Side-chain recognition of Tepidiphilus YceD by an antibody Fv

The starting design was an antibody Fv that lay against strands and adjoining loops of its target, the large ribosomal RNA subunit accumulation protein YceD from Tepidiphilus. All structures and binding effects described here are predictions from a model, and none is an experimental observation.

Target sequence: MSQNVIVSDPLAFARDAASLSGEFGSAELPRLAASSLELGAVRWHVSGLRLEDGRAALEVSAQGVAVLRCERCLEPMDWVFAVARRLSLYRADELIPDEELEDESCDAIHFAGTIDVASLVEDEILLELPVFARHEVCEPPGPWEAGEKPSPFAVLAQLKRS

Starting design: VH: QVHLVQSGAEVKKPGASVKVSCKASGYTNTFYRFHWVRQAPGQRLEWMGWISLKKDITRYSQKFQDRVTITRDTSASTAYMELSSLRSEDTAVYYCALMPLSWFEPEKSIWGQGTMVTVSS VL: DIVMTQSPDSLAVSLGERATINCKSSQNLLRDSIEENFLAWYQQKPGQPPKLLFYWASTRASGVPDRFSGSGSGTDFTLTISSLQAEDVAVYYCHQYYSSVRTFGGGTKVEIK

This is the structural model for those sequences.
């Protein structure tokens, strides 16, 4: 059963310095799951704060592992991640000031009423997903030395691709 | 509580195969791998390979990859390790361990009691 | 594969004295993105499976006495028993989980002198 974790009033959450934490899996993180061979437990934390200049913000962190296919050796590889971001909060109808674009310590986001924690966490993880995943050290498989023998259909599919 | 029960001791002749089972129970999530680690009498621990609890994904030690096959039966929460072409050097205790897939929970690792496999003429 | 080298192979220490075990890896076990070393220590007594003592090089597992400490980073790691007790007689292994292809050190047998 997937979890539904909602911050119903993000500005109050930030003002009150509230926090939430937990674990998600593939049921809560379908986009990350679809991009991986297997997704481990994702431990996450979200806390509210007010920045020194009074801006409402969230600190979001998540850590875990996604099993990806190495593009070189085709064996499974563990993509170990730990993401952390500070996000200043703006209602959907507010302009984000140009000064925010110059602030390297914090990114601005819009929200429309509530914040879905799983969606927020997943967005931050996906920003760091490797486009071309490879082990640091590995070798391409030989034609017949891989752990699974290529099928005739796999060989034909390879020949059809240029 | 999570715990593992391994199949009983085996005596085999050289050239035969052995298949050791490891059944997991009491776990509340499926973010684990079954690892197989052996230890010959008086010798070091040797990692042999793992299989994901939930997916049919494996990795093997280079030393054993030509002779070991690790499989699972998800409906029975059981992993199997089969070692073929047995030699006297394969006499050892074979451990299974359930280790978290996620790196931040290494303390949740659970070890089975071990299975003695003896290879003799 | 990542090679794990322990020293010494065996160690005899008087009760109440310090025991020091070294482990060296063939590559850096620190992942910069999470600032953690993917190194664990195990204790194994005769006839028993290994028992986890430390993970992340220096984080004590539940139930491990305070006299044990883990330290080091990168490629060099140390397990220290500050005041050896009779129950600490065992073989100690370092274990890397940086790679999905796991490896153990050769072990260090600790005995009472």
């Amino acid at each position: 059963m997937s979890q539904n974790v909602i911050v119903s009033d993000p500005l109050a959450f930030a003002r009150d310095a509230a926090s939430l934490s937990g674990e998600f899996g593939s049921a809560e993180l379908p986009r990350l799951a679809a991009s991986s061979l297997e997704l481990g437990a994702v431990r996450w934390h979200v806390s509210g704060l007010r920045l020194e200049d009074g801006r409402a913000a969230l600190e979001v962190s998540a850590q875990g592992v996604a099993v990806l296919r190495c593009e070189r050796c085709l064996e499974p590889m563990d993509w170990v991640f730990a993401v952390a971001r500070r996000l200043s909060l703006y209602r959907a109808d507010e302009l984000i000031p140009d000064e925010e674009l110059e602030d390297e310590s914090c990114d601005a986001i819009h929200f429309a009423g509530t914040i879905d924690v799983a969606s927020l966490v997943e967005d931050e993880i996906l920003l760091e997903l490797p486009v071309f995943a490879r082990h640091e050290v590995c070798e391409p498989p030989g034609p017949w030395e891989a752990g699974e023998k290529p099928s005739p259909f796999a060989v034909l599919a390879q020949l059809k691709r240029s | 509580q999570v715990h593992l029960v391994q199949s009983g001791a085996e005596v085999k002749k050289p050239g035969a195969s052995v298949k050791v089972s490891c059944k997991a129970s009491g776990y509340t999530n499926t973010f684990y791998r079954f690892h197989w680690v052996r230890q010959a009498p008086g010798q070091r621990l040797e990692w042999m390979g793992w299989i994901s609890l939930k997916k049919d994904i494996t990795r093997y030690s280079q030393k054993f990859q030509d002779r070991v096959t690790i499989t699972r039966d998800t409906s029975a929460s059981t992993a199997y390790m089969e070692l073929s072409s047995l030699r006297s050097e394969d006499t050892a205790v074979y451990y299974c361990a359930l280790m978290p897939l996620s790196w931040f929970e290494p303390e949740k690792s659970i070890w089975g009691q071990g299975t003695m496999v003896t290879v003799s003429s | 594969d990542i090679v794990m080298t322990q020293s010494p192979d065996s160690l005899a220490v008087s009760l109440g004295e310090r025991a020091t075990i070294n482990c060296k890896s063939s590559q850096n076990l620190l992942r910069d993105s999470i600032e953690e070393n993917f190194l664990a220590w195990y204790q194994q007594k005769p006839g028993q499976p290994p028992k986890l003592l430390f993970y992340w090089a220096s984080t004590r597992a539940s139930g491990v006495p305070d006299r044990f400490s883990g330290s080091g980073s990168g490629t060099d790691f140390t397990l220290t028993i500050s005041s050896l007790q009779a129950e600490d007689v065992a073989v100690y292994y370092c274990h890397q989980y940086y790679s999905s292809v796991r490896t153990f050190g050769g072990g260090t047998k600790v005995e009472i002198k």

Residues are numbered sequentially along each chain, without an antibody numbering scheme. Binder residues are marked VH or VL, and all others belong to the target.

In CDR-H3, VH Leu101 packed against Glu38, Gly40 and Val65, VH Trp103 against Gln63, Gly64 and Val80, and VH Phe104 against Ala41, Arg43 and Gln63. VH Ser102 and VH Trp103 hydrogen-bonded to the backbone of Ala41 and Gly64, respectively. VH Glu105 formed a salt bridge with Arg43 but lay near the like-charged Glu23.

From CDR-H1, VH Phe31 covered Gly40 and Ala41, while VH Arg33 paired with Asp78. CDR-H2 met Leu37, Glu38 and Pro76. The light chain rested on Val80 and Ala82, with a hydrogen bond from VL Tyr98 to Glu136. Each candidate was made from, and compared with, the best design so far, called the incumbent.

(1) VH Leu101Pro was predicted to be severely damaging. The leucine had reached from CDR-H3 to Glu38, Gly40 and Val65, whereas the proline variant could not be placed on the target with confidence. Proline has a shorter reach, lacks an amide hydrogen and restricts the backbone, so it may have both emptied this contact and distorted the loop.

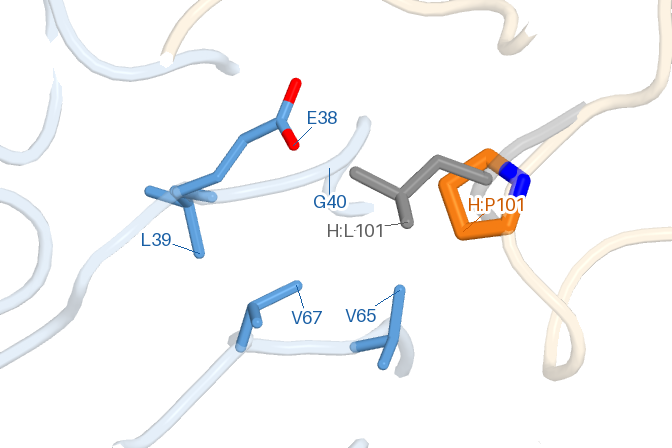
VH Leu101Pro is overlaid on the earlier design's pose near Glu38, Gly40 and Val65, with the old side chain gray, the new one orange and target residues blue. Here and below, any dashes link polar atoms that lie close in one sampled model; the discussion ignores those that don't recur across predictions.

(2) With VH Ile57Phe, predicted binding was much weaker. The CDR-H2 isoleucine had packed against the nonpolar Leu37 and Pro76, and no reliable pose emerged for its replacement. Since phenylalanine is also hydrophobic, the result suggested that this site selected for size and shape, with a broad ring fitting less well than a compact, branched chain.

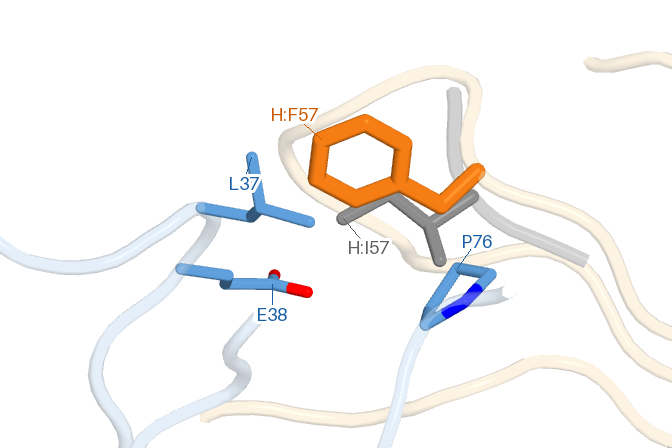
VH Ile57Phe is shown with Leu37, Glu38 and Pro76.

(3) The candidate combining VH Arg33Asn and VH Lys54Arg underperformed by a wide margin in silico. VH Arg33 had formed a salt bridge with Asp78, while VH Lys54 in CDR-H2 had only grazed Glu38. The variant's binding mode was uncertain. Asparagine is too short and lacks the charge to reproduce the bridge, making that the likelier cause, although the substitutions were not tested apart.

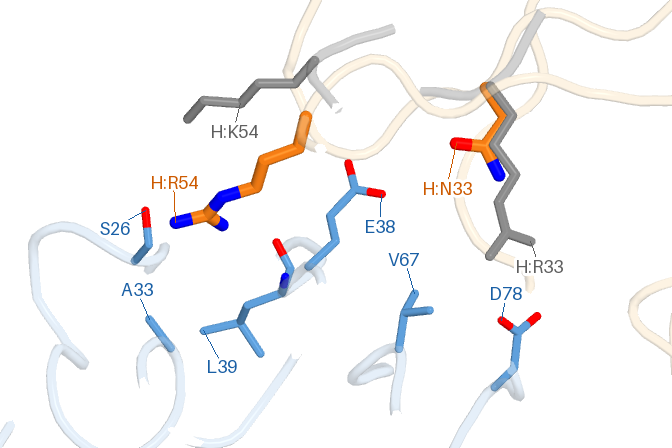
VH Arg33Asn and VH Lys54Arg are overlaid on the earlier design's pose, with target residues including Glu38, Val67 and Asp78.

(4) VH Phe104Ile was predicted to weaken binding greatly. The CDR-H3 ring had rested on Ala41, Arg43 and Gln63, and with isoleucine the model settled on no dependable complex. A flat aromatic face can lie along arginine and glutamine side chains, and a smaller aliphatic group probably could not cover the same surface.

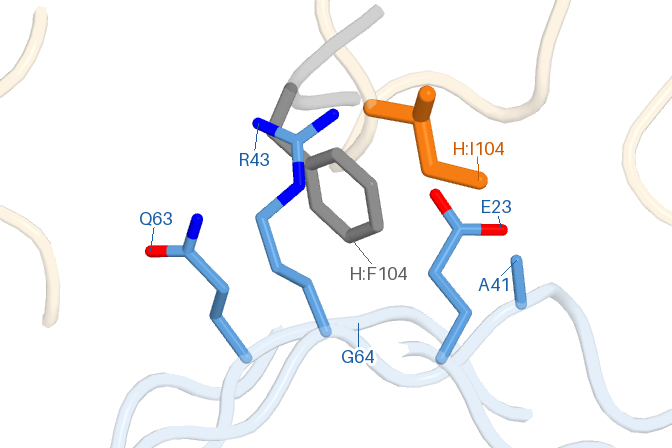
VH Phe104Ile is overlaid on the earlier design's pose beside Ala41, Arg43 and Gln63.

(5) Predicted binding fell sharply with VH Thr58Val and VL Ser100Arg together. Both original residues had made only glancing contact, the CDR-H2 threonine with Glu75 and Pro76 and the CDR-L3 serine with Pro76 and Asp78. No trustworthy pose was obtained, and such faint contacts did not explain the loss. Arginine might have been too bulky despite the nearby acid, or the threonine hydroxyl might have supported its loop.

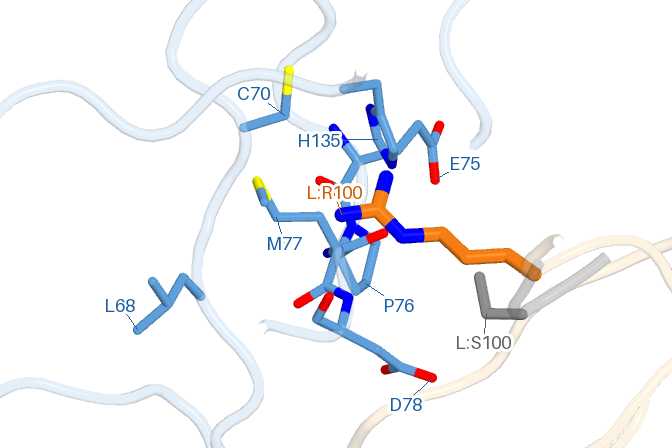
VL Ser100Arg is overlaid on the earlier design's pose near Glu75, Pro76, Asp78 and His135.

(6) VH Leu101Val paired with VH Phe104His strongly underperformed the incumbent in silico. The substitutions altered the CDR-H3 contacts with Glu38, Gly40 and Val65 and with Ala41, Arg43 and Gln63, and left the pose in doubt. Valine is shorter than leucine, and histidine is smaller and more polar than phenylalanine. Either could have loosened the packing.

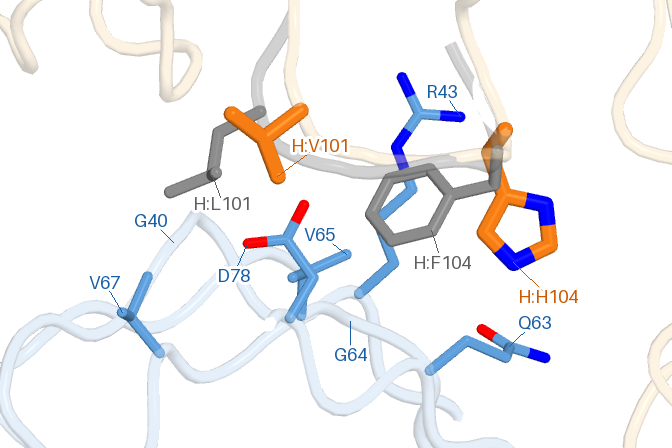
VH Leu101Val and VH Phe104His are shown with Gly40, Arg43, Gln63 and Val65.

(7) The combination of VH Lys54Leu and VL Ile34Val outperformed the incumbent in silico. The lysine's marginal contact with Glu38 gave way to a leucine with no consistent target contact. In CDR-L1, the isoleucine had packed on Ala82, whereas the valine packed on Val80, and neighboring VL Ser33 gained a hydrogen bond to the Val80 backbone. The smaller side chain may have let the loop settle against the strand, but neither substitution could be credited alone. Both were carried forward in the new incumbent.

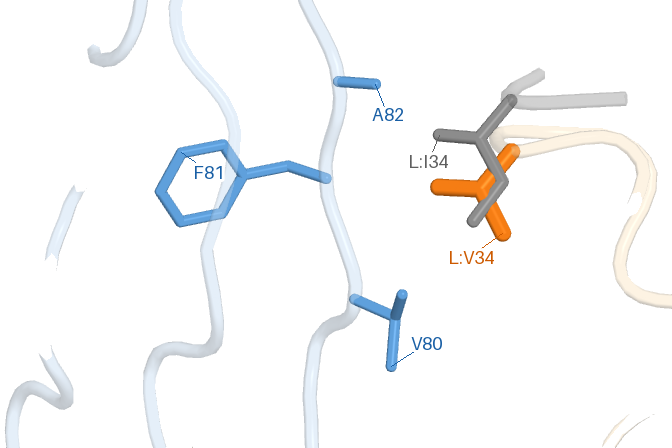
VL Ile34Val is shown with Val80, Phe81 and Ala82.

(8) For VH Arg33Glu with VL Gln27Leu, predicted binding was far weaker. The arginine had paired with Asp78, the CDR-L1 glutamine had merely brushed Glu136 and Val137, and the variant could not be positioned reliably. Glutamate would put a negative charge where the aspartate had met a positive one. Together with candidate 3, this pointed to a need for the salt bridge, though in both cases a second substitution was present.

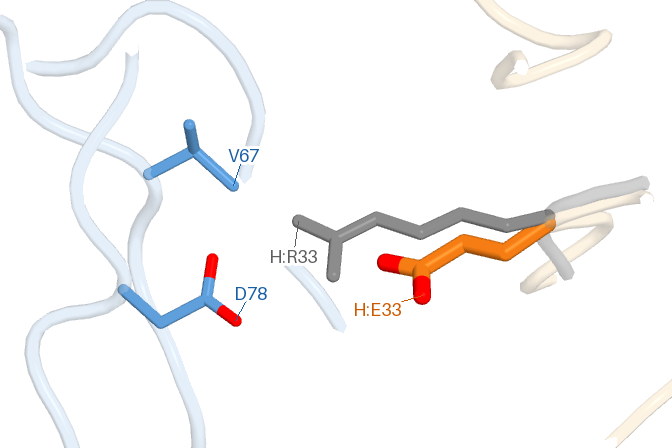
VH Arg33Glu is overlaid on the earlier design's pose near Val67 and Asp78.

(9) VH Ser52Ile and VH Phe104Asn were jointly predicted to be highly damaging. The CDR-H2 serine had hydrogen-bonded to Glu38, and the phenylalanine had covered Ala41, Arg43 and Gln63. The new complex was poorly defined. Isoleucine has no hydroxyl to offer a carboxylate, and asparagine has little nonpolar surface. Because replacing VH Phe104 alone had already been costly, the serine's importance remained unresolved.

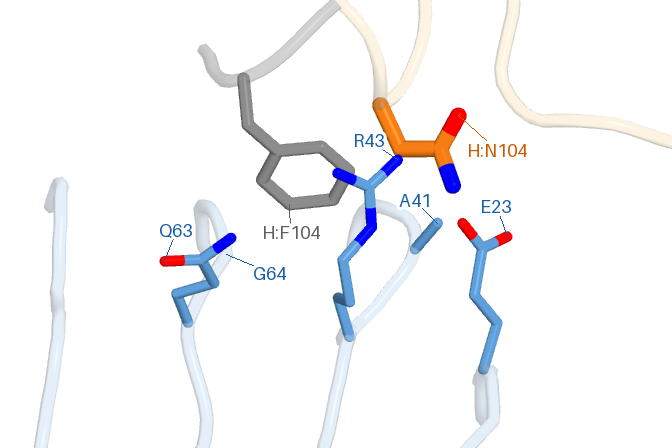
VH Phe104Asn is overlaid on the earlier design's pose beside Ala41, Arg43 and Gln63.

(10) VH Ser102Asn was predicted to strengthen binding. Like the serine, the asparagine hydrogen-bonded to the Ala41 backbone, but it also packed against that residue. Elsewhere in CDR-H3, VH Trp103 lost a contact with Val65, and VH Glu105 no longer lay close to Glu23. The larger polar side chain plausibly improved the fit while a shift in the loop eased the repulsion between the acids. This candidate became the incumbent.

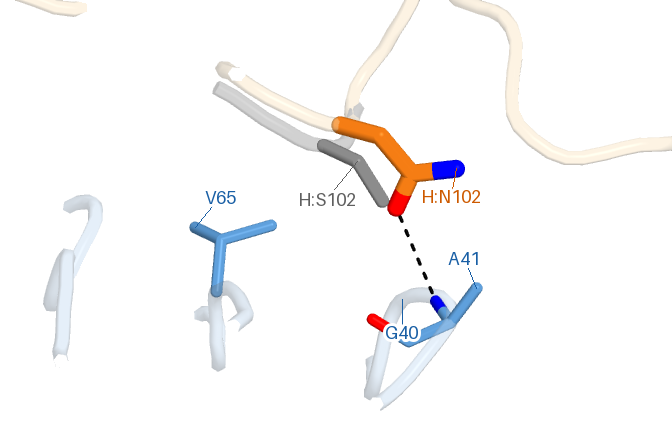
VH Ser102Asn is shown with Gly40, Ala41 and Val65.

(11) VH Arg59Lys underperformed in silico. In the incumbent, this CDR-H2 arginine packed on Glu75, formed a salt bridge with it, and hydrogen-bonded to His135 and the Pro76 backbone. Lysine kept only the salt bridge, and a new contact between VH Phe104 and Gly64 evidently did not compensate. Charge thus appeared to be only part of the requirement, since the planar guanidinium group can serve several partners at once.

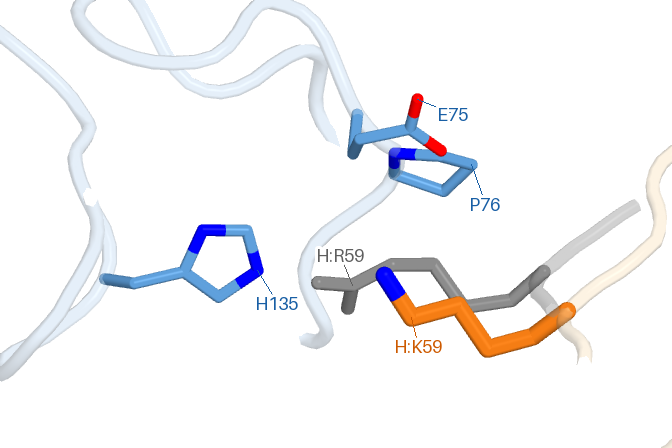
VH Arg59Lys is shown with Glu75, Pro76 and His135.

(12) Together, VH Leu54Phe and VH Leu101Gln were predicted to weaken binding substantially. At VH position 54, leucine and phenylalanine alike scarcely reached Glu38. The glutamine kept the contact that VH Leu101 had made with Val65 but lost that with Glu38. In addition, VH Arg59 lost its packing and salt bridge with Glu75, and VH Phe104 left Ala41. A polar amide in place of snug nonpolar packing was the more plausible cause, although it was not isolated.

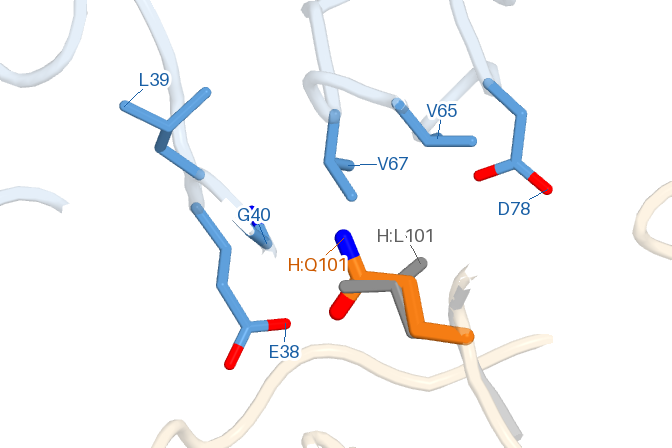
VH Leu101Gln is shown with Glu38, Gly40, Val65 and Val67.

(13) Predicted binding was much weaker after VH Ile57Arg. The isoleucine had spanned Leu37 and Pro76, but arginine packed only on Leu37, and VH Leu101 lost contact with Glu38. As in candidate 2, a larger side chain seemed unable to reproduce the isoleucine's fit, and here it also brought a charge to a nonpolar patch.

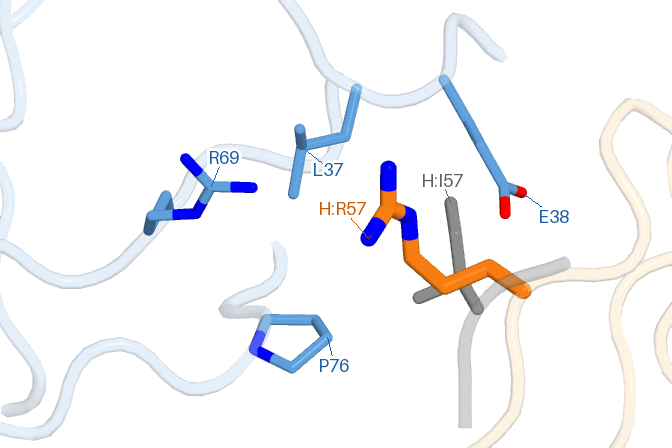
VH Ile57Arg is shown with Leu37, Glu38, Arg69 and Pro76.

(14) The pairing of VH Leu101Pro with VL Val34Phe was predicted to be very damaging. The leucine had packed on Glu38 and Val65 and the valine on Val80, while the variant yielded no credible pose. The proline had been enough to cause a large predicted loss in candidate 1, so little could be inferred about the phenylalanine.

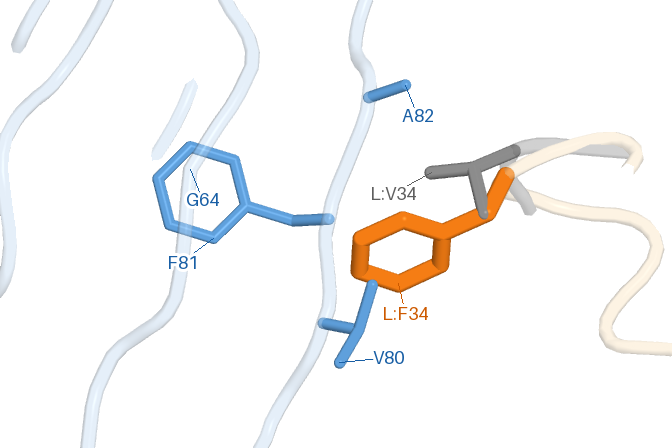
VL Val34Phe is overlaid on the earlier design's pose near Val80, Phe81 and Ala82.

Candidate 10 was the best design overall, carrying VH Lys54Leu, VH Ser102Asn and VL Ile34Val. It far outperformed the starting design in silico, and its interface was predicted with confidence.

Final design: VH: QVHLVQSGAEVKKPGASVKVSCKASGYTNTFYRFHWVRQAPGQRLEWMGWISLLKDITRYSQKFQDRVTITRDTSASTAYMELSSLRSEDTAVYYCALMPLNWFEPEKSIWGQGTMVTVSS VL: DIVMTQSPDSLAVSLGERATINCKSSQNLLRDSVEENFLAWYQQKPGQPPKLLFYWASTRASGVPDRFSGSGSGTDFTLTISSLQAEDVAVYYCHQYYSSVRTFGGGTKVEIK

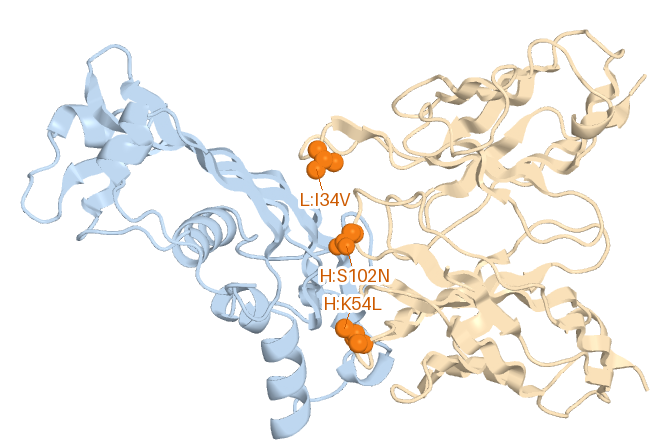
The whole final complex is shown with the target pale blue, the binder pale orange and the side chains that differ from the start as orange spheres.

On this surface of YceD, the predictions favored closely fitted nonpolar side chains: leucine at VH 101 against Glu38 and Val65, phenylalanine at VH 104 over Ala41 and Arg43, and isoleucine at VH 57 across Leu37 and Pro76. They favored arginine at VH 59 for Glu75, Pro76 and His135 and, on evidence from paired substitutions, at VH 33 for Asp78. VH Phe31, VH Trp103 and VL Tyr98 also formed part of the interface but were never varied.

The predicted gains accompanied small adjustments next to the target backbone. These were an asparagine at VH 102 that both bonded to and packed on Ala41, and a valine at VL 34 beside Val80, the latter introduced with leucine at VH 54. The predictions argued against proline at VH 101, larger residues at VH 57, lysine at VH 59 and giving up the phenylalanine at VH 104. Less directly, they disfavored a shorter or polar residue at VH 101 and any loss of the positive charge facing Asp78.